# Fitting a nanobody to a DUF488 protein

How does a binder grip a surface that is both greasy and charged? The site in question, on a DUF488 family protein from Bacteroidales, sets leucine and tyrosine side chains among glutamates, lysines and arginines. Covering the nonpolar groups pays, but any charge cut off from water needs a partner.

The target: MCTIKLKRAYDAPEATDGFRIFVEMIWPRGLSHARFHYNLWEKAIAPSSELREWFHSDPSSRWPEFEERYKAELQQSRLFAKFKELVMQRPVVTLLYASRDRGRNNATVIYETLTAPALQTE

The starting nanobody: QVQLQESGGGLVQAGGSLRLSCAASGNWFDFLRMGWYRQAPGKEREFVAAIKWSGTTKYADSVKGRFTISRDNAKNTVYLQMNSLKPEDTAVYYCASFRTRYWGQGTQVTVSS

Computed backbone of the complex, before any changes:
Amino acid sequence: MCTIKLKRAYDAPEATDGFRIFVEMIWPRGLSHARFHYNLWEKAIAPSSELREWFHSDPSSRWPEFEERYKAELQQSRLFAKFKELVMQRPVVTLLYASRDRGRNNATVIYETLTAPALQTE
Amino acid sequence: QVQLQESGGGLVQAGGSLRLSCAASGNWFDFLRMGWYRQAPGKEREFVAAIKWSGTTKYADSVKGRFTISRDNAKNTVYLQMNSLKPEDTAVYYCASFRTRYWGQGTQVTVSS
Repeated sequence: MCTIKLKRAYDAPEATDGFRIFVEMIWPRGLSHARFHYNLWEKAIAPSSELREWFHSDPSSRWPEFEERYKAELQQSRLFAKFKELVMQRPVVTLLYASRDRGRNNATVIYETLTAPALQTE
Repeated sequence: QVQLQESGGGLVQAGGSLRLSCAASGNWFDFLRMGWYRQAPGKEREFVAAIKWSGTTKYADSVKGRFTISRDNAKNTVYLQMNSLKPEDTAVYYCASFRTRYWGQGTQVTVSS
């Protein structure tokens, strides 16, 4: 079974990271190609342009709706289905994100969509 | 490995308040969704409240307006503020991580009439 981890792109790589996947649309500002190491840059599962544009007009208030709409986009995406298959074939995958907010970023939504919760809220 | 430790339970009169705490240890992304369940004698364990790392919350209808879940991400701790307590709230309260099957030993809350 695949262990999925999250790590900020600016943090030092570790051997325990396994297969490292960068999941943002845009290259991390301030990181050189020599310093930023990843095995795969997966841009195809980023939020739609419409959703990103809507969210960025007021990020502080729009996160809960963004999270739900982005999860819905992922669940309907054939590209995400293929991405999930790729991830689950590996013993360890680390999703890399650029944001300073470790809890509110694209990688956290991808992570939660890849994994079923052990408990249900209802 | 995820570890959860509840505290803050006790005996309180109806209309009173208690604050439960749950200290968590493990990787931060194991705790993206945290919450509380409760179990009264002879009843099934039921959902009480949940909170995401982002601060987004969800409540069971029976506790809305009376209970508030919060978290301190720096301390990796989740809280349940319980106000306007009723005898029906009497139960063992369990902290949970929604990504794991672990809960703590629980903390007893008893509300006397």

Residues are numbered sequentially along each chain, not by an antibody scheme. The nanobody's binding loops, CDR1 to CDR3, sit on a supporting framework, and each candidate makes its replacements in the running best. Every structure and every effect on binding here is a computed prediction, not a measurement.

## 1. Positions 28 and 52

Q: Could methionine in place of Trp28, with arginine in place of Lys52, strengthen binding?

A: No, predicted binding falls sharply. In CDR1, Trp28 rests against target Leu6, Tyr97 and Arg102, while Lys52 in CDR2 forms salt bridges with target Glu67 and Glu68. The variant cannot be placed reliably, and either replacement could be responsible.

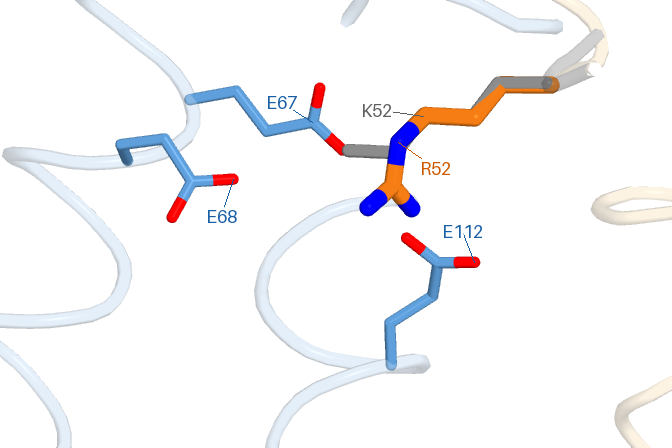
Arginine (orange) in place of Lys52 (gray), overlaid on the earlier pose beside target Glu67, Glu68 and Glu112 (blue). Throughout, dashed lines are the polar contacts of just the one model drawn; some don't hold up in repeat predictions, and the text doesn't count them.

## 2. Positions 28 and 54

Q: True or false: aspartate in place of Trp28, with glycine in place of Ser54, leaves binding about level?

A: False; predicted binding is far worse, with no dependable pose. Aspartate puts a small charged group where a broad ring meets target Leu6. Glycine may also loosen CDR2, where the Ser54 backbone hydrogen-bonds to target Arg104.

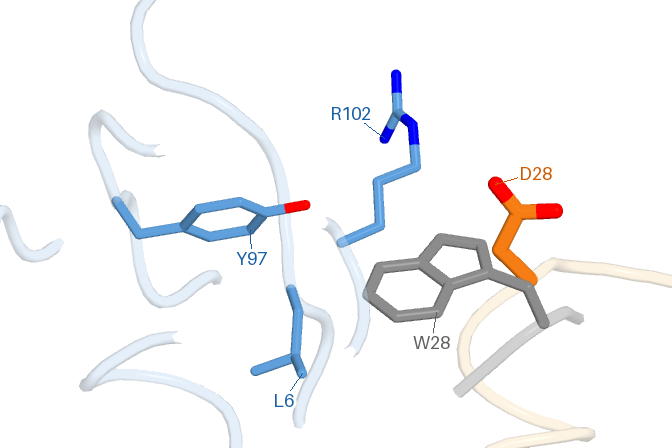
Aspartate in place of Trp28, with target Leu6, Tyr97 and Arg102.

## 3. Position 32

Q: Does glutamine in place of Leu32 improve binding?

A: No, the prediction is a large regression. Leu32 in CDR1 nestles against target Thr108 and Tyr111, and the variant finds no convincing fit. Glutamine is similar in size, so the likely problem is burying its polar amide.

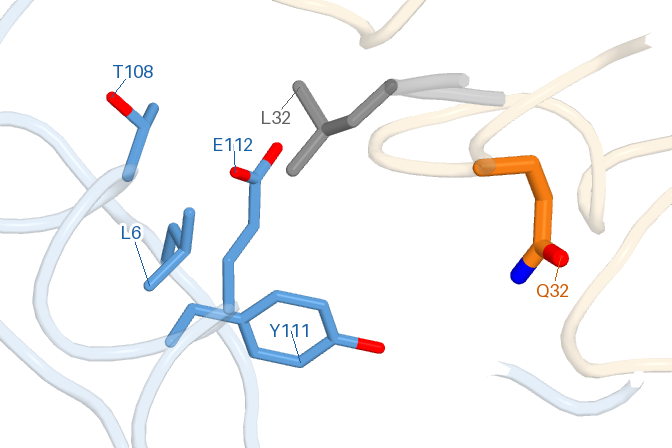
Glutamine in place of Leu32, with target Thr108 and Tyr111.

## 4. Position 98

Q: Could tryptophan in place of Phe98 boost affinity?

A: No, predicted affinity stays about level. The larger CDR3 ring still touches target Leu119 and trades target Thr121 for Glu112 and Pro117. A backbone hydrogen bond to target Ala118 survives while that to Leu119 goes, so gains and losses may cancel.

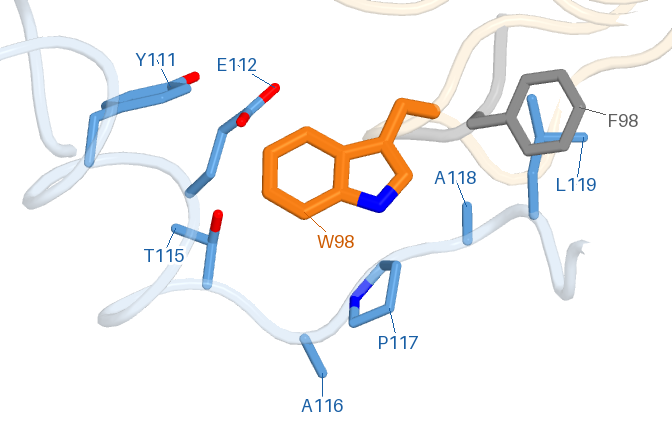
Tryptophan in place of Phe98, with target Glu112, Pro117 and Leu119.

## 5. Positions 32 and 52

Q: True or false: arginine in place of Leu32, with tyrosine in place of Lys52, makes little difference?

A: False; modelled binding is much weaker, and the pose is uncertain. Arginine brings charge to the spot against target Thr108 and Tyr111, while tyrosine removes the charge paired with target Glu67 and Glu68. Either could hurt.

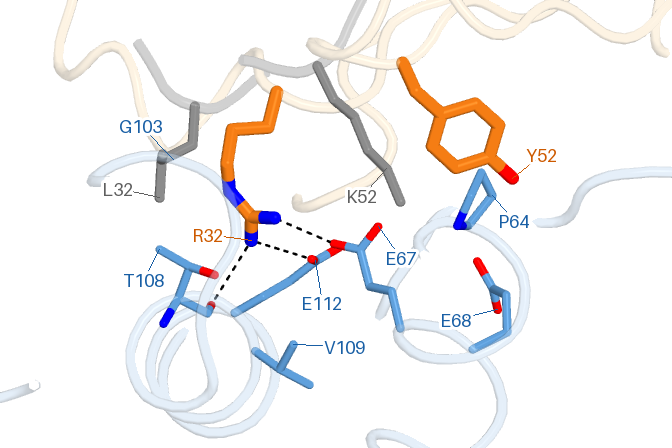
Arginine and tyrosine in place of Leu32 and Lys52, with target Glu67, Glu68 and Thr108.

## 6. Position 99

Q: Is lysine in place of Arg99 an improvement?

A: No, it is predicted to be neither better nor worse. Arg99 in CDR3 forms a salt bridge with target Glu112 and hydrogen-bonds to Thr115, whereas lysine only grazes target Tyr111, Thr115 and Ala118. The contacts do not explain why this costs so little.

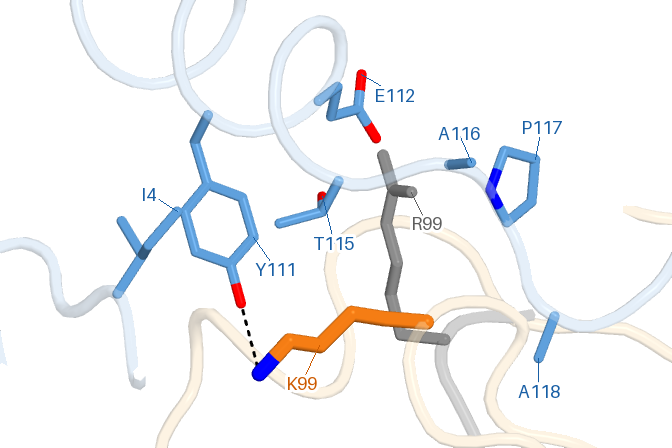
Lysine in place of Arg99, with target Tyr111, Glu112 and Thr115.

## 7. Positions 98 and 99

Q: Could tryptophan in place of Phe98 and lysine in place of Arg99 help together?

A: No, computed binding hardly moves. Tryptophan leans on target Pro117 and lysine on target Thr115, without the original pair's hydrogen bonds. Those CDR3 bonds appear dispensable.

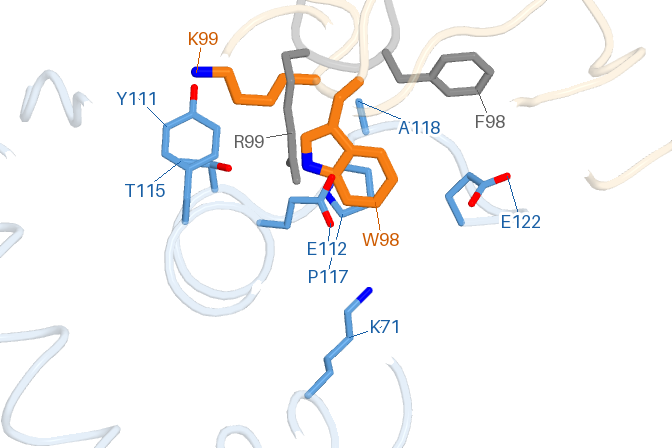
Tryptophan and lysine in place of Phe98 and Arg99, with target Thr115 and Pro117.

## 8. Position 33

Q: True or false: a variant with glycine in place of Arg33 matches the running best?

A: False; it is expected to bind far worse and has no reliable placement. Arg33 in CDR1 lies against target Glu112, near the like charge of target Lys71. Lost packing or a floppier backbone may outweigh any relief from repulsion.

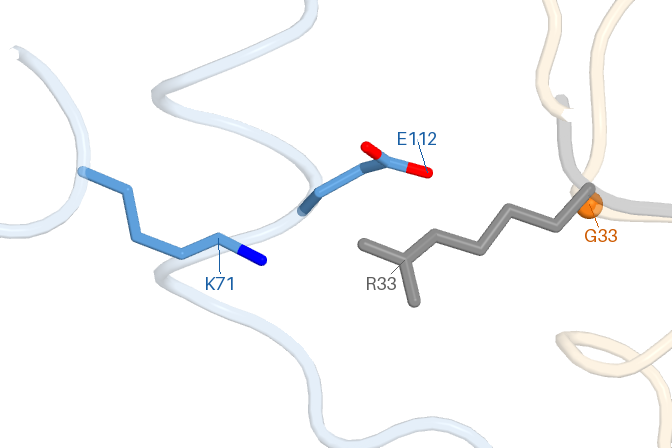
Glycine in place of Arg33, overlaid on the earlier pose beside target Lys71 and Glu112.

## 9. Position 29

Q: Does glutamate in place of Phe29 make a better binder?

A: No, it is a predicted regression. Phe29 in CDR1 covers target Lys5 and Leu6. Glutamate still touches Leu6 and hydrogen-bonds to its backbone but loses Lys5, apparently a poor exchange for the ring.

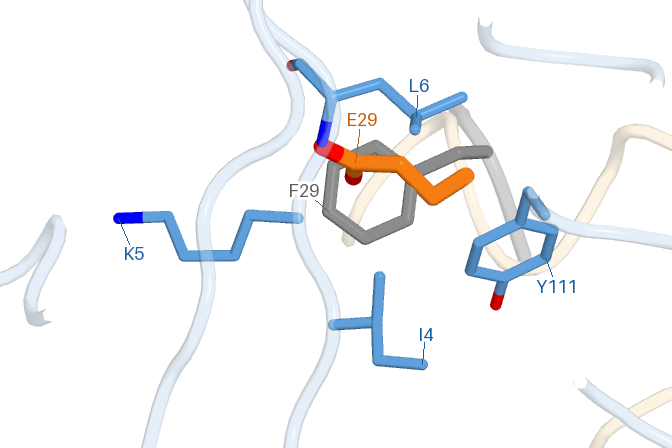
Glutamate in place of Phe29, with target Lys5 and Leu6.

## 10. Positions 32 and 33

Q: Could arginine in place of Leu32, with histidine in place of Arg33, tighten binding?

A: No, predicted binding drops steeply, leaving no trustworthy pose. The positive charge effectively shifts along the loop, from beside target Glu112 to the spot against target Thr108 and Tyr111, plausibly disturbing both contacts.

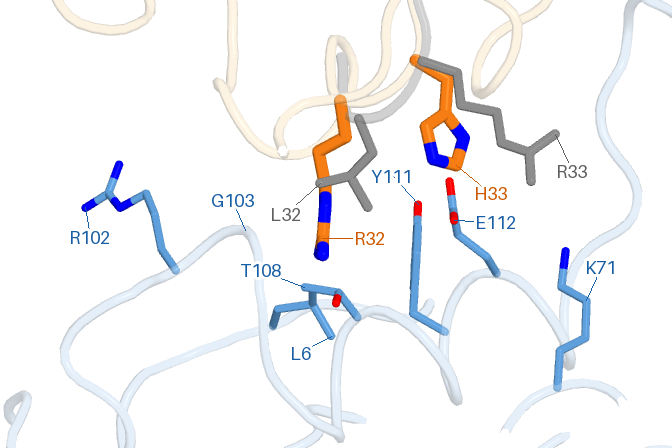
Arginine and histidine in place of Leu32 and Arg33, overlaid on the earlier pose beside target Thr108, Tyr111 and Glu112.

## 11. Position 29

Q: True or false: tryptophan in place of Phe29 leaves binding about the same?

A: False; the variant is predicted to bind better. Tryptophan keeps target Lys5 and Leu6 and also reaches Tyr111, while binder Trp28 gains contact with target Thr108. The larger ring seems to span the target's strand and helix. This candidate becomes the running best.

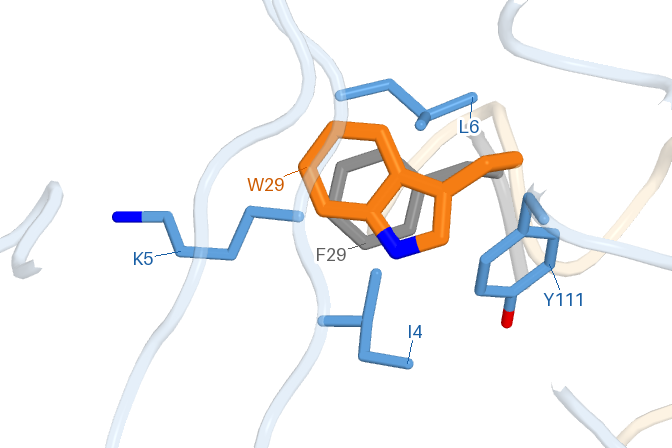
Tryptophan in place of Phe29, with target Lys5, Leu6 and Tyr111.

## 12. Positions 30 and 98

Q: Does glutamate in place of Asp30, with glycine in place of Phe98, improve binding?

A: Yes, it is a predicted improvement, and both replacements carry forward. Asp30 in CDR1 only brushes target Tyr111, but glutamate, one carbon longer, hydrogen-bonds to it. Glycine gives up contact with target Ala118, Leu119 and Thr121. The new bond may help, though neither replacement is tested alone.

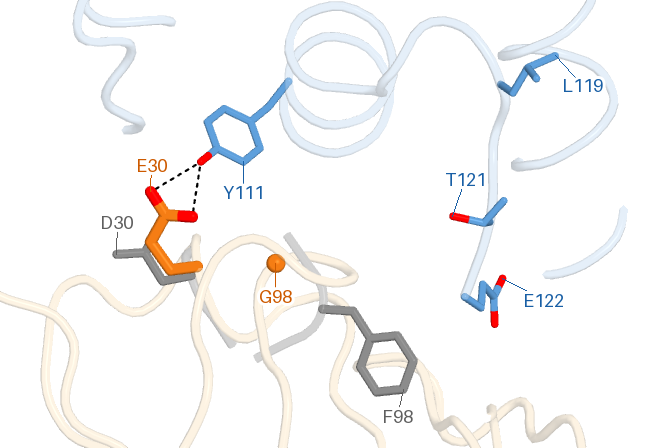
Glutamate and glycine in place of Asp30 and Phe98, with target Tyr111, Leu119 and Thr121.

## 13. Positions 32 and 56

Q: Could isoleucine in place of Leu32, with asparagine in place of Thr56, raise affinity?

A: No, computed affinity falls. Isoleucine touches the same target residues as leucine, and asparagine in CDR2 settles against target Pro64, which threonine only skims. Binder Lys52 loses its salt bridge to target Glu68, a possible cause that cannot be pinned on either replacement.

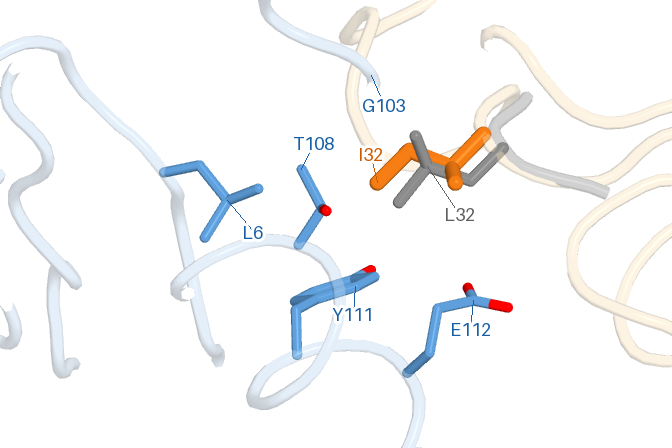
Isoleucine in place of Leu32, with target Thr108, Tyr111 and Glu112.

## 14. Positions 28 and 50

Q: True or false: tyrosine in place of Trp28, with arginine in place of Ala50, keeps binding level?

A: False; predicted binding improves, and both replacements join the running best. Tyrosine preserves ring packing against target Leu6 and Arg102 and adds hydrogen bonds to target Tyr97 and the Arg102 backbone. In CDR2, where alanine has no lasting contact, arginine hydrogen-bonds to the backbone of target Glu122. Either or both may contribute.

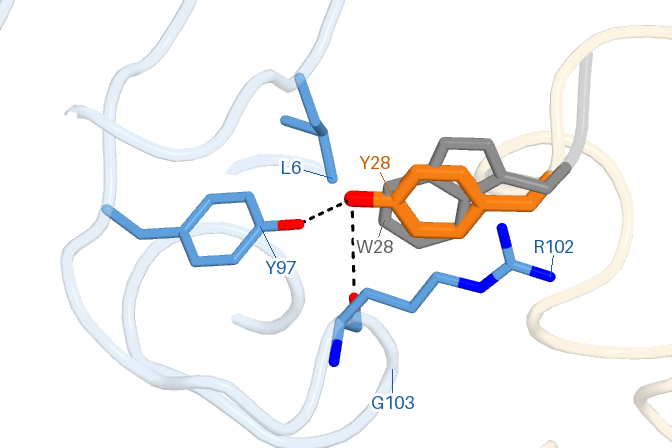
Tyrosine in place of Trp28, with target Leu6, Tyr97 and Arg102.

## 15. Positions 52 and 54

Q: Is glutamate in place of Lys52, with arginine in place of Ser54, an improvement?

A: No, it is a large predicted regression, with no clear pose. Repulsion is a reasonable guess: in the old arrangement, glutamate would face target Glu67 and Glu68, and arginine would sit beside target Arg104.

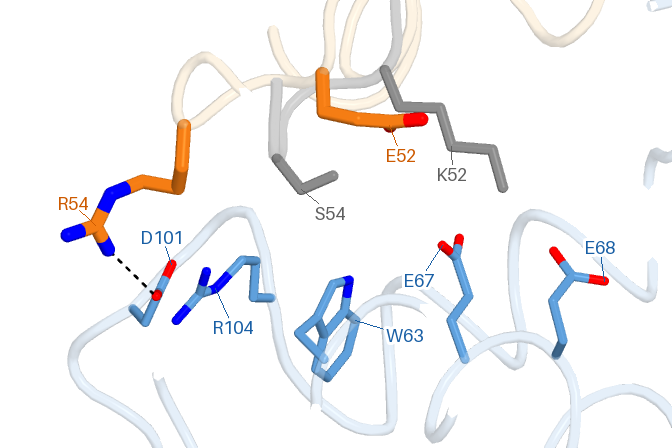
Glutamate and arginine in place of Lys52 and Ser54, with target Glu67, Glu68 and Arg104.

## 16. Position 29

Q: Could aspartate in place of Trp29 strengthen binding?

A: No, modelled binding weakens greatly. Aspartate still touches target Leu6 and Tyr111, but loses Lys5 and tryptophan's hydrogen bond to the target Ile4 backbone. Binder Glu30 also loses its bond to Tyr111. A short acid probably covers too little of this patch.

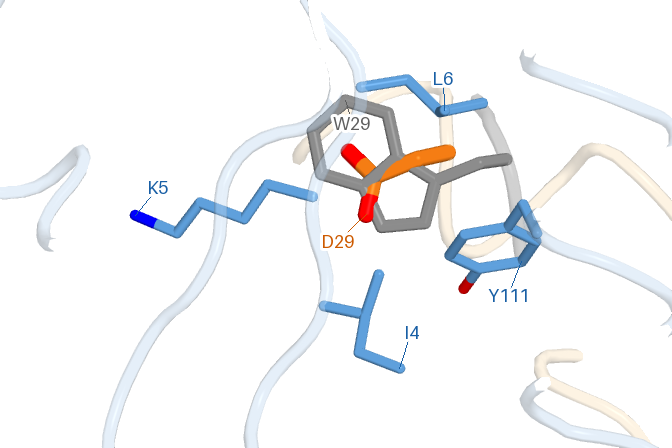
Aspartate in place of Trp29, with target Ile4, Lys5, Leu6 and Tyr111.

## 17. Position 32

Q: True or false: a variant with phenylalanine in place of Leu32 binds about as well as the running best?

A: False; it is predicted to bind worse. The ring keeps leucine's contacts and adds target Leu6, but binder Tyr28 and Trp29 lose their hydrogen bonds to the target backbone. The extra bulk may nudge CDR1 out of position.

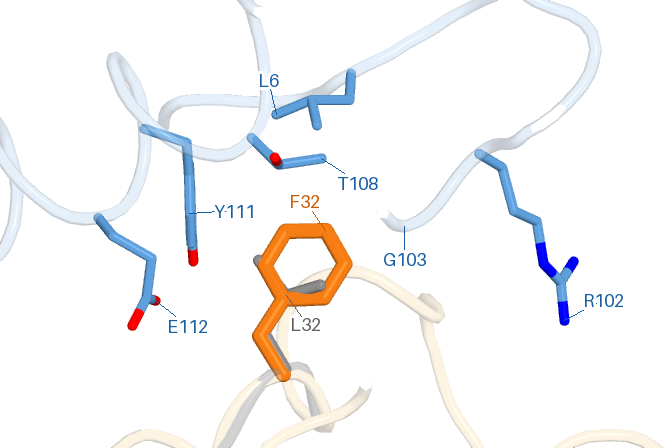
Phenylalanine in place of Leu32, with target Leu6, Thr108 and Tyr111.

## 18. Positions 33 and 53

Q: Does tyrosine in place of Arg33, with valine in place of Trp53, improve binding?

A: No, the computed result is a large regression. Tyrosine hydrogen-bonds to target Lys71 but forfeits the salt bridge Arg33 now makes with target Glu112. In CDR2, Trp53 lies across target Arg102 and Gly103, while valine reaches only Gly103. Both losses could matter.

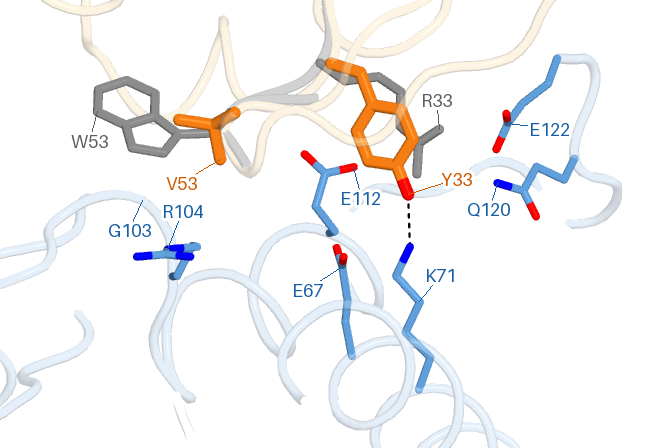
Tyrosine and valine in place of Arg33 and Trp53, with target Lys71, Gly103 and Glu112.

## 19. Positions 29 and 54

Q: Could lysine in place of Trp29, with proline in place of Ser54, boost affinity?

A: No, predicted affinity is far lower, and the complex has no credible arrangement. Lysine would swap the ring for a like charge beside target Lys5, and proline could distort CDR2 where serine meets target Arg104.

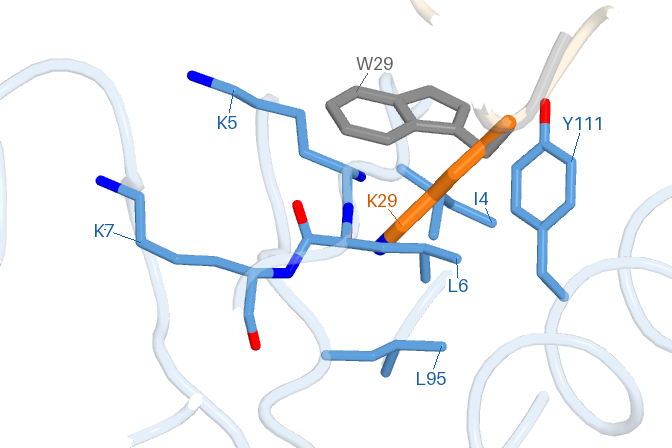
Lysine in place of Trp29, overlaid on the earlier pose beside target Lys5, Leu6 and Tyr111.

## What this target wants

The overall best is candidate 14, predicted to bind far better than the start. It carries the replacements Tyr28, Trp29, Glu30, Arg50 and Gly98.

Its sequence: QVQLQESGGGLVQAGGSLRLSCAASGNYWEFLRMGWYRQAPGKEREFVARIKWSGTTKYADSVKGRFTISRDNAKNTVYLQMNSLKPEDTAVYYCASGRTRYWGQGTQVTVSS

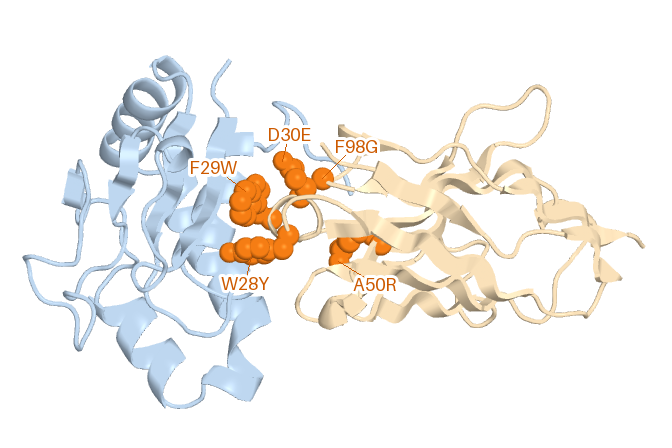
The final complex, with the target pale blue, the binder pale orange and the changed side chains as orange spheres.

The predictions favor an interface anchored by CDR1 around target Leu6 and Tyr111. Single replacements give the clearest evidence: binder position 29 does best with a large aromatic ring, 32 prefers leucine to polar glutamine or bulky phenylalanine, and 33 strongly prefers arginine to glycine. Paired replacements suggest, less firmly, a hydrogen-bonding ring at 28 and an acid at 30 long enough to reach target Tyr111.

In CDR2, where the evidence also comes from pairs, the favored design has Lys52 facing target Glu67 and Glu68, Trp53 covering target Arg102 and Gly103, a small Ser54 beside target Arg104, and Arg50 reaching target Glu122. CDR3 positions 98 and 99 look tolerant, despite their extensive starting contacts.

The predictions argue against charged side chains at binder position 29, polarity or extra bulk at 32, and removing the positive charges that face the target's glutamates. Added contacts alone do not ensure better predicted binding, especially when they come at the expense of neighboring hydrogen bonds.